The starting design was a 91-residue helical minibinder against a bacterial riboflavin kinase.

Target sequence: MSDKLTVTGKIVSGEKKGAFFTQLDWVQNQCQEKLGFKPFPGTLNLEVEEAKIPHIEALFKRSSIELVPPDSNFCDGHVYPVSIMGIAGAIVAPAEDVRVHGKNIIELIAPTRLKDAMDVDDGDEIMLVITPPR

Starting binder sequence: SFLDRVIEMVRRLLRRIAEEFGDVPFNALYNFFMFWYGGPLEMLEEMSEEEQREELIDILEDAMEDVFDDEETEEQEDLIEEYVDEFLEEQ

Backbone model:
Amino acid sequence: MSDKLTVTGKIVSGEKKGAFFTQLDWVQNQCQEKLGFKPFPGTLNLEVEEAKIPHIEALFKRSSIELVPPDSNFCDGHVYPVSIMGIAGAIVAPAEDVRVHGKNIIELIAPTRLKDAMDVDDGDEIMLVITPPR
Amino acid sequence: SFLDRVIEMVRRLLRRIAEEFGDVPFNALYNFFMFWYGGPLEMLEEMSEEEQREELIDILEDAMEDVFDDEETEEQEDLIEEYVDEFLEEQ
């Protein structure tokens, strides 16, 4: 039986790198091919409970989808589909770690501007629902 | 190539930052940087030297703000400028 993982988090700033990354042609193309959507430019950064991070990392290790940059000088990334307040999106992270060292922040992509679609801003809380693989 | 040389400068800078600012291992910092910012680095070659300086400093400071607190990133500003200016003089 798969149990859905519910994660609540607070929106925080820091979207500059996400805007550059999501606008890369290879990212747009691979997200369309592998996730079924082109990401809207930018990522939404979500500060989550520390206790949830190991569970998310375990799912990534088992079942994330690989994003492979065309230049071997760069590192591979991974995406994992999630429901973001009912919007179909994904968590995106470097290959082996869903967070930068010591921070409980995950980054989200979606086919639409999430702050507009959910009518939220930095500091607001939102909920993710993550379905483990069967 | 230009990309290889800027990556080497970035590697040296991030090693120096990891040594001085404690709790982040160099490999973790480097992998984080190259995942998110490798693309922006690749775009620099076609810019003027003035644009390269501005963009490279912006990229590095933005990346460090994701990892370190405001006090630490403020202390890193001069170091970042030093490495960027040295790199551009060598080109």
């Amino acid at each position: 039986m798969s149990d859905k993982l519910t994660v609540t988090g607070k929106i925080v700033s820091g979207e500059k790198k996400g805007a550059f990354f999501t606008q890369l042609d290879w990212v747009q193309n691979q997200c369309q091919e592998k996730l079924g959507f082109k990401p809207f430019p930018g990522t939404l950064n979500l500060e989550v409970e520390e206790a949830k991070i190991p569970h998310i990392e375990a799912l990534f290790k088992r079942s994330s989808i690989e994003l492979v940059p065309p230049d071997s000088n760069f590192c591979d990334g991974h995406v994992y589909p999630v429901s973001i307040m009912g919007i179909a999106g994904a968590i995106v992270a470097p290959a082996e770690d869903v967070r930068v060292h010591g921070k409980n922040i995950i980054e989200l992509i979606a086919p639409t501007r999430l702050k507009d679609a959910m009518d939220v801003d930095d500091g607001d809380e939102i909920m993710l629902v993550i379905t483990p693989p069967r | 190539s230009f990309l290889d040389r800027v990556i080497e400068m970035v590697r040296r800078l991030l090693r120096r930052i990891a040594e001085e600012f404690g709790d982040v291992p160099f490999n973790a910092l480097y992998n984080f940087f190259m995942f998110w910012y490798g693309g922006p680095l690749e775009m620099l070659e076609e810019m003027s030297e003035e644009e390269q300086r501005e963009e490279l400093i912006d990229i590095l400071e933005d990346a460090m703000e994701d990892v370190f607190d405001d006090e630490e990133t403020e202390e890193q500003e001069d170091l970042i400028e030093e490495y960027v200016d040295e790199f551009l003089e060598e080109q």

The binder's second helix supplied most of the interface. Its F35 and W36 lay on either side of target F21, while M34 and E42 rested on F74 in a target loop. From the third helix, D58 and D66 formed salt bridges with target K16 and K17, and from the first, I7 touched target N73. All structures and binding outcomes here were computed, and none was measured experimentally. Each variant was compared with the baseline, the best design up to that point.

## Variant 1: F35P

There was reason to expect that F35P would weaken binding. Binder F35 had packed against target F21, C75, D76, G77, A93 and P94, and with proline no reliable complex emerged. Proline removes both the aromatic ring and a backbone hydrogen-bond donor, so lost packing or a distorted helix could have been responsible. The baseline stood.

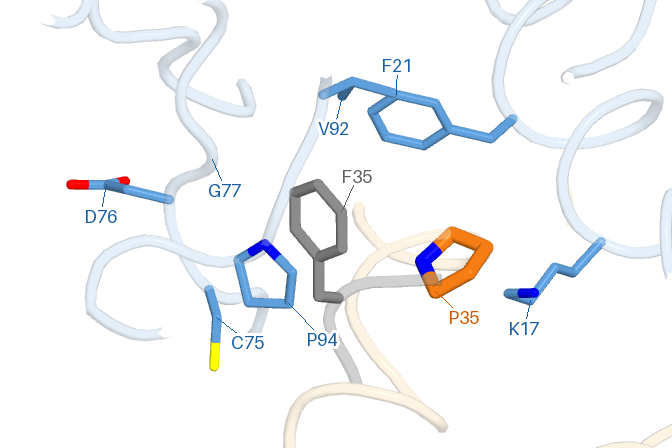
F35P laid onto the earlier pose near target F21, C75 and P94, with the old side chain gray, the new one orange and target residues blue. Only one of the repeated predictions is pictured each time, with dashes for its possible hydrogen bonds; the text goes by what most predictions agree on, which may be fewer bonds.

## Variant 2: I7N

I7N seemed neutral for predicted binding. In the binder's first helix, packing against target N73 gave way to a hydrogen bond with it. Binder M34 and G38 also reached N73, but contacts with target C75 and V100 disappeared. The gains and losses may have cancelled, and the mutation was not kept.

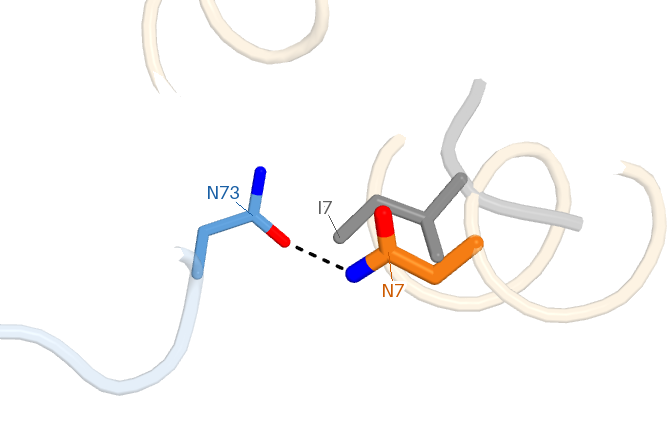
I7N beside target N73.

## Variant 3: A28S+G38P

Predicted binding went up with A28S+G38P. Neither alanine nor serine at binder position 28 held a steady contact, whereas P38 packed against target F74, which glycine had only grazed. Binder M34 gained a backbone-to-backbone hydrogen bond with target C75, and binder D4 bonded to target N73. Proline's nonpolar ring plausibly suited F74, but neither mutation was tested alone. The pair became the baseline.

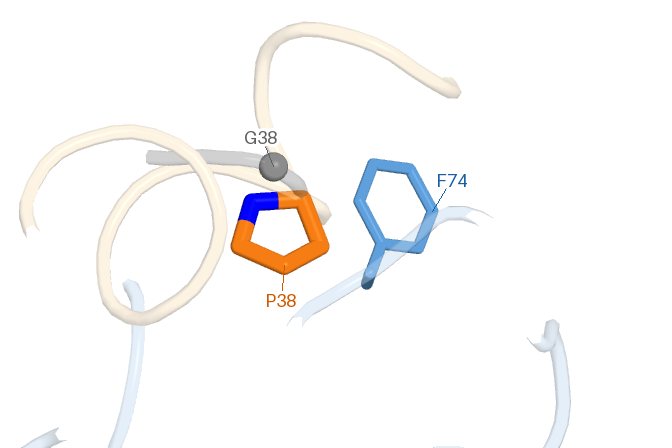
G38P beside target F74.

## Variant 4: W36H

W36H was expected to make binding much weaker. The tryptophan in the binder's second helix had spanned target K17, G18, F21, T43 and E107, and histidine left the docking uncertain. Its smaller, more polar ring probably could not cover the same surface. W36 was retained.

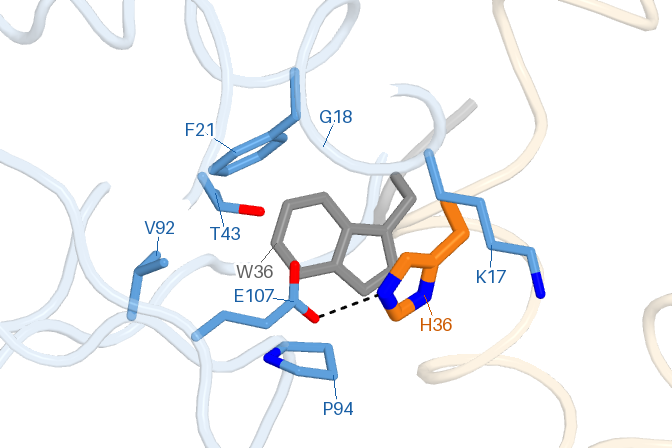
W36H among target K17, G18, F21, T43 and E107.

## Variant 5: I7V

In the model, I7V appeared to leave binding about the same. Binder I7 now touched target N73 and F74, and the shorter valine reached only N73. Together with I7N, this suggested a tolerant position at the edge of the interface. The baseline was unchanged.

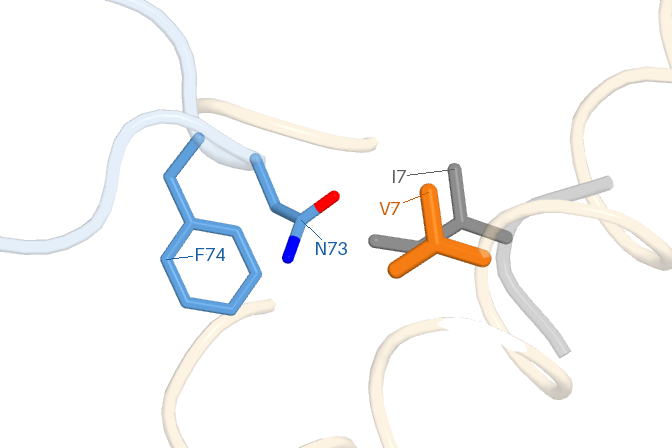
I7V beside target N73 and F74.

## Variant 6: N31G

Computed binding rose with N31G. The asparagine in the binder's second helix had packed on target C75, while glycine only brushed C75, P94 and E96. Binder W36 gained target V92, although binder D66 lost its packing on target K17. Glycine usually costs helix stability, but removing the side chain may have let this helix settle closer. N31G was carried forward.

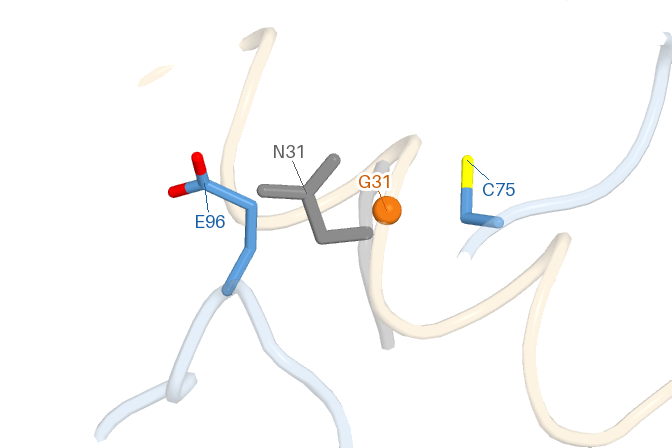
N31G near target C75 and E96.

## Variant 7: F32S

There were grounds to expect weaker binding from F32S. Binder F32 had packed against target K17 and V98, and serine touched only P94. In this pose, the small polar group apparently offered too little in exchange for the ring's packing. The mutation was set aside.

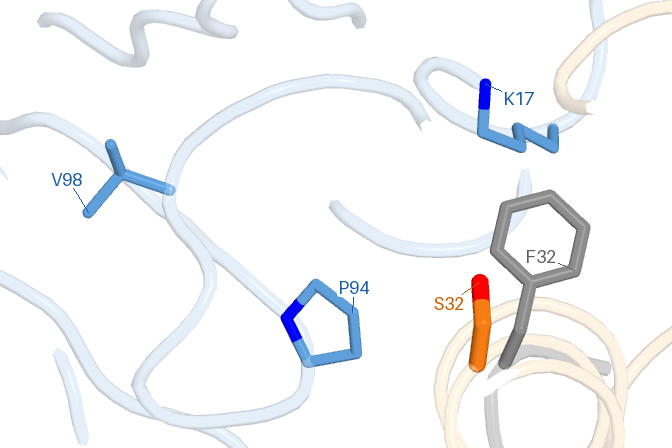
F32S near target K17, P94 and V98.

## Variant 8: Y37K+P38Y

Y37K+P38Y appeared to hurt predicted binding severely. Binder Y37 had lain against target K17 and F20, and binder P38 against target F74, but the variant found no dependable placement. Lysine may have been repelled by K17, or tyrosine may have crowded F74. The two effects could not be separated, and both mutations were dropped.

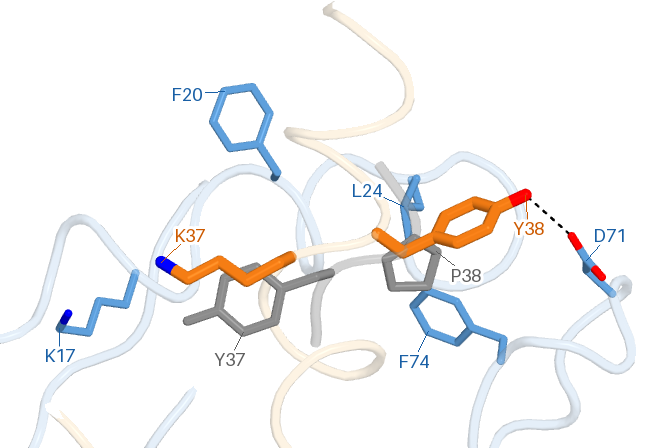
Y37K+P38Y near target K17, F20, L24, D71 and F74.

## Variant 9: L3V+E65A

Modelled binding went down with L3V+E65A. In the binder's first helix, L3 had packed on target F74, which valine no longer reached. In the third, E65 had scarcely met target K103, while A65 made a backbone hydrogen bond to it. Binder W36 also lost target V92. Reduced nonpolar packing may have outweighed the new bond, though neither mutation could be blamed individually. The baseline held.

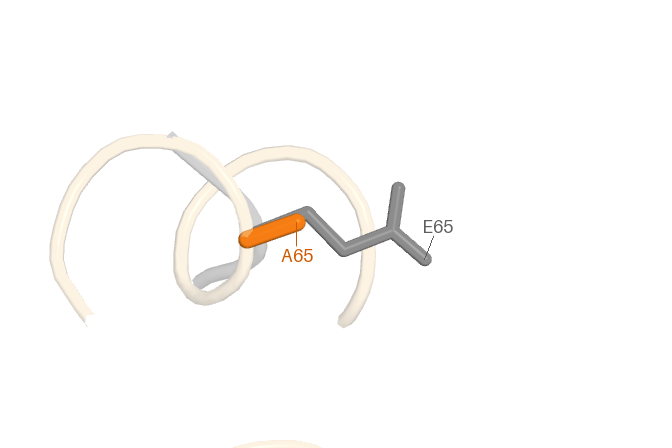
E65A, with no target residue close enough to be drawn.

## Variant 10: F35E

F35E was predicted to weaken binding greatly. Binder F35 had covered target F21, D76, G77, V92, A93 and P94, and glutamate yielded no convincing complex. Burying a charge on this largely nonpolar patch, close to acidic D76, was probably costly. Phenylalanine stayed.

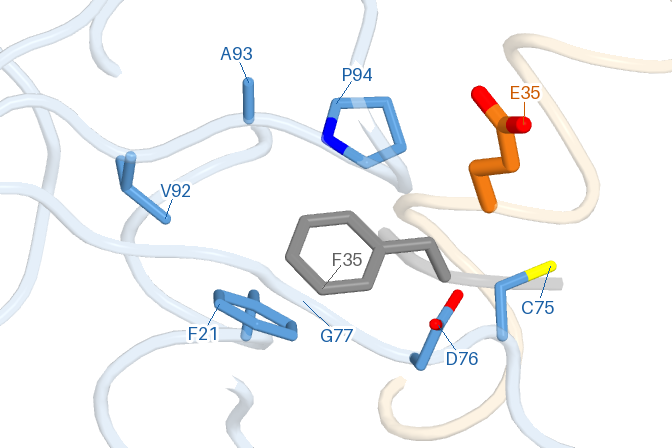
F35E among target F21, D76, V92, A93 and P94.

## Variant 11: E42Q

E42Q seemed to help binding in the model. Binder E42 had packed on target F74 while holding its negative charge near target D71. Glutamine, similar in shape but neutral, kept the packing and presumably relieved the repulsion. The neighboring binder L41 also came onto F74. This variant became the baseline.

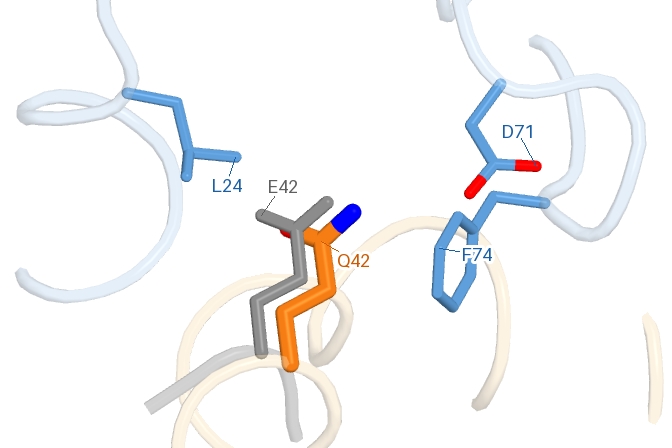
E42Q near target L24, D71 and F74.

## Variant 12: F32S

Predicted binding went up when F32S was made on the baseline containing Q42. Packing on target K17 and V98 was again lost, but this time binder S32 hydrogen-bonded to target H101, as did binder S28. Binder D62 also bonded to the backbone of target K17, while binder E65 lost its bond to target K103 and approached acidic target E15.

The new hydrogen bonds may have supplied the compensation missing in variant 7. The contacts did not explain how a change at position 42 made that possible. F32S was carried forward.

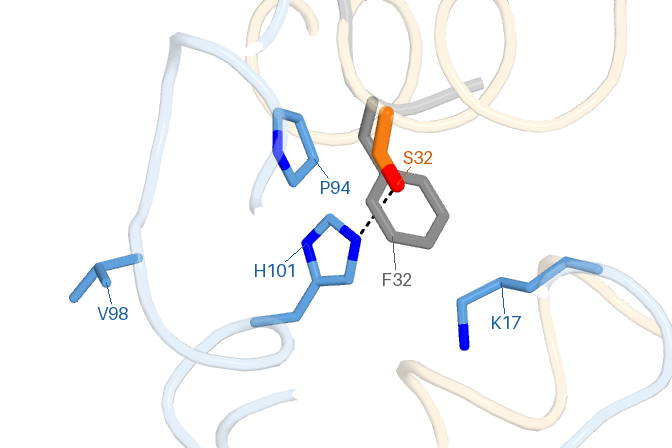
F32S near target K17, P94, V98 and H101.

## Variant 13: I59L

There was reason to expect neither stronger nor weaker binding from I59L. Both side chains packed on target F20 from the binder's third helix, although binder P38 lost target L24 in the variant. Either nonpolar shape seemed adequate, and I59 was kept.

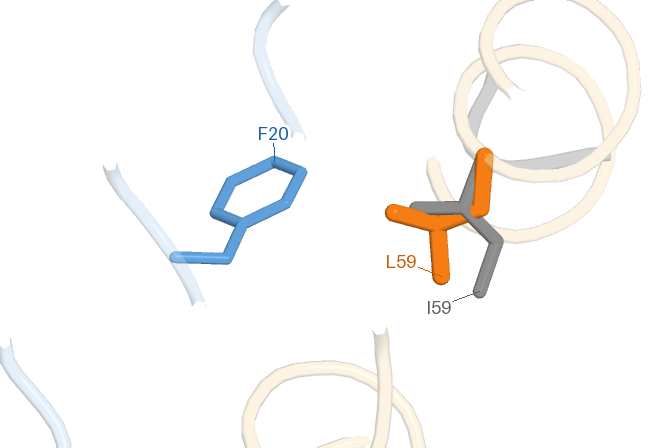
I59L beside target F20.

## Variant 14: M34Y

M34Y appeared to damage modelled binding badly. Binder M34 had packed on target F74 and C75, and tyrosine preserved only the backbone hydrogen bond to C75. Binder S28 lost its bond to target H101, and binder W36 lost target V92 and P94. A rigid ring probably fitted this loop less well than flexible methionine and shifted the helix. The baseline stood.

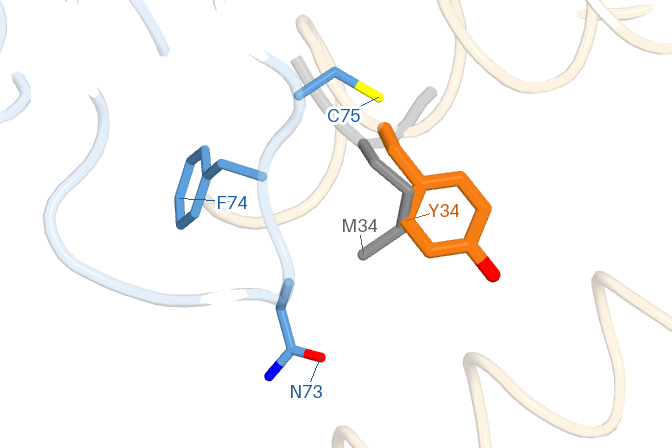
M34Y beside target N73, F74 and C75.

## Variant 15: V24F+M34F

Computed binding fell sharply with V24F+M34F. Binder V24, in a loop, had only skimmed target H101, whereas binder M34 had fitted against target F74 and C75. The variant had no well-defined bound position. This was consistent with a ring being unsuitable at position 34, but V24F could also have contributed. Neither was retained.

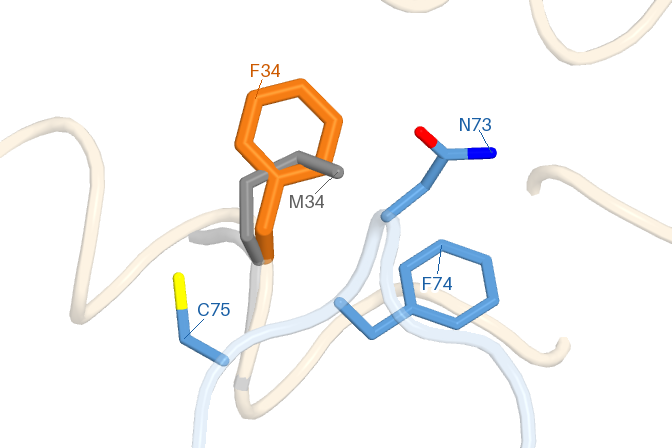
M34F beside target N73, F74 and C75.

## Variant 16: Y37E

Much weaker binding was expected from Y37E. Binder Y37 had packed on target K17 and F20, and glutamate gave no trustworthy docking despite the nearby positive charge. Since the variant containing Y37K had also fared poorly, the site probably needed a broad ring against F20 and the lysine's hydrocarbon stem more than either charge. Y37 stayed.

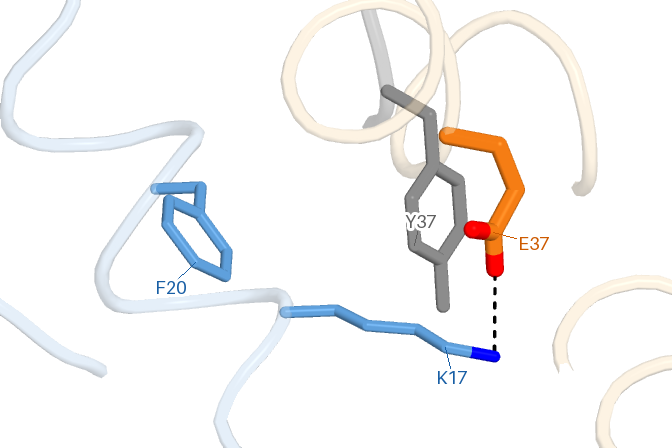
Y37E beside target K17 and F20.

## Variant 17: V67S

V67S seemed to make little difference to predicted binding. In the binder's third helix, serine kept valine's packing on target H101 and added a hydrogen bond. Binder V24 also packed on H101, but binder S28 lost its bond there, so one polar partner may simply have replaced another. The baseline was unchanged.

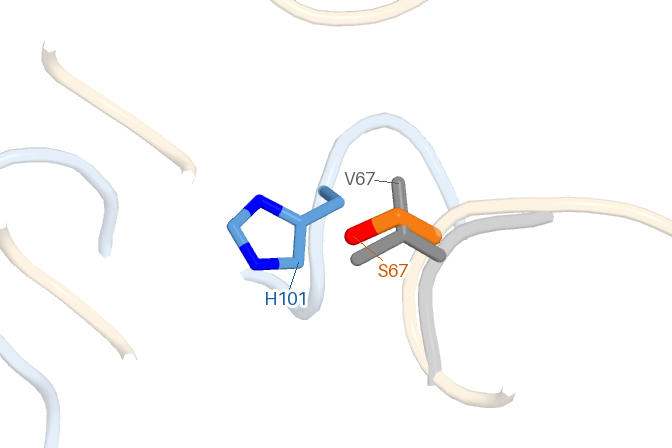
V67S beside target H101.

## Variant 18: F35H

Predicted binding dropped steeply with F35H. Phenylalanine's fit against target F21, V92, A93 and P94 gave way to an uncertain complex. Histidine is aromatic but smaller and more polar, so this result, alongside proline and glutamate, suggested that binder position 35 needed a large nonpolar face. The mutation was discarded.

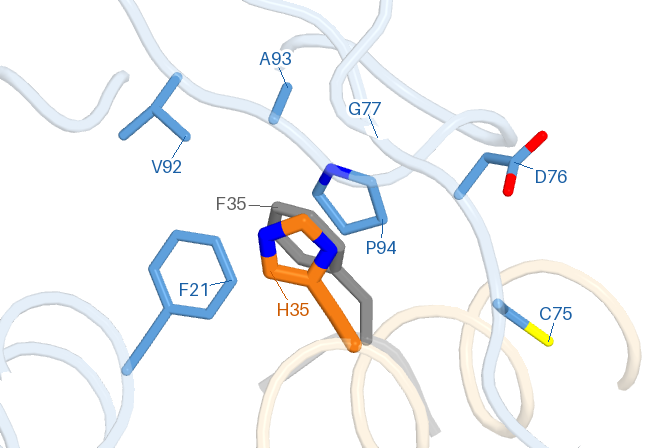
F35H laid onto the earlier pose near target F21, V92, A93 and P94.

## The final design and what the target favored

The best design was variant 12, carrying A28S+N31G+F32S+G38P+E42Q. It was predicted to bind far better than the starting design, with a confidently modelled interface.

Final binder sequence: SFLDRVIEMVRRLLRRIAEEFGDVPFNSLYGSFMFWYPGPLQMLEEMSEEEQREELIDILEDAMEDVFDDEETEEQEDLIEEYVDEFLEEQ

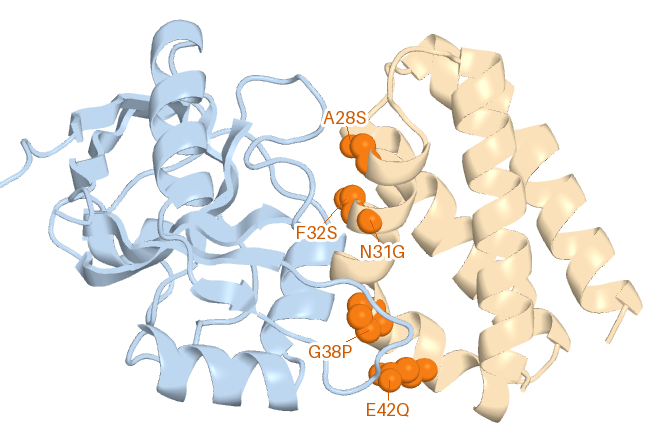
The final complex, with the target pale blue, the binder pale orange and side chains that differ from the start as orange spheres.

The predictions favored an aromatic core on the binder's second helix: F35 against target F21, V92, A93 and P94, W36 between target K17, F21 and T43, and Y37 against target K17 and F20. Beside it, they favored flexible methionine at position 34 on target F74 and C75, with L3, P38 and L41 also packing on F74.

Around this core, the models preferred glycine at binder position 31 and neutral glutamine at 42, which in the final design hydrogen-bonded to target D71. Binder S28 and S32 paired with target H101, although S32 helped only once Q42 was present. The salt bridges from binder D58 and D66 to target K16 and K17 persisted but were never tested, while binder positions 7, 59 and 67 tolerated the changes tried.

The predictions argued against smaller, polar or charged replacements for the binder's aromatics at 35 to 37, a bulky ring at 34, and a negative charge facing target D71.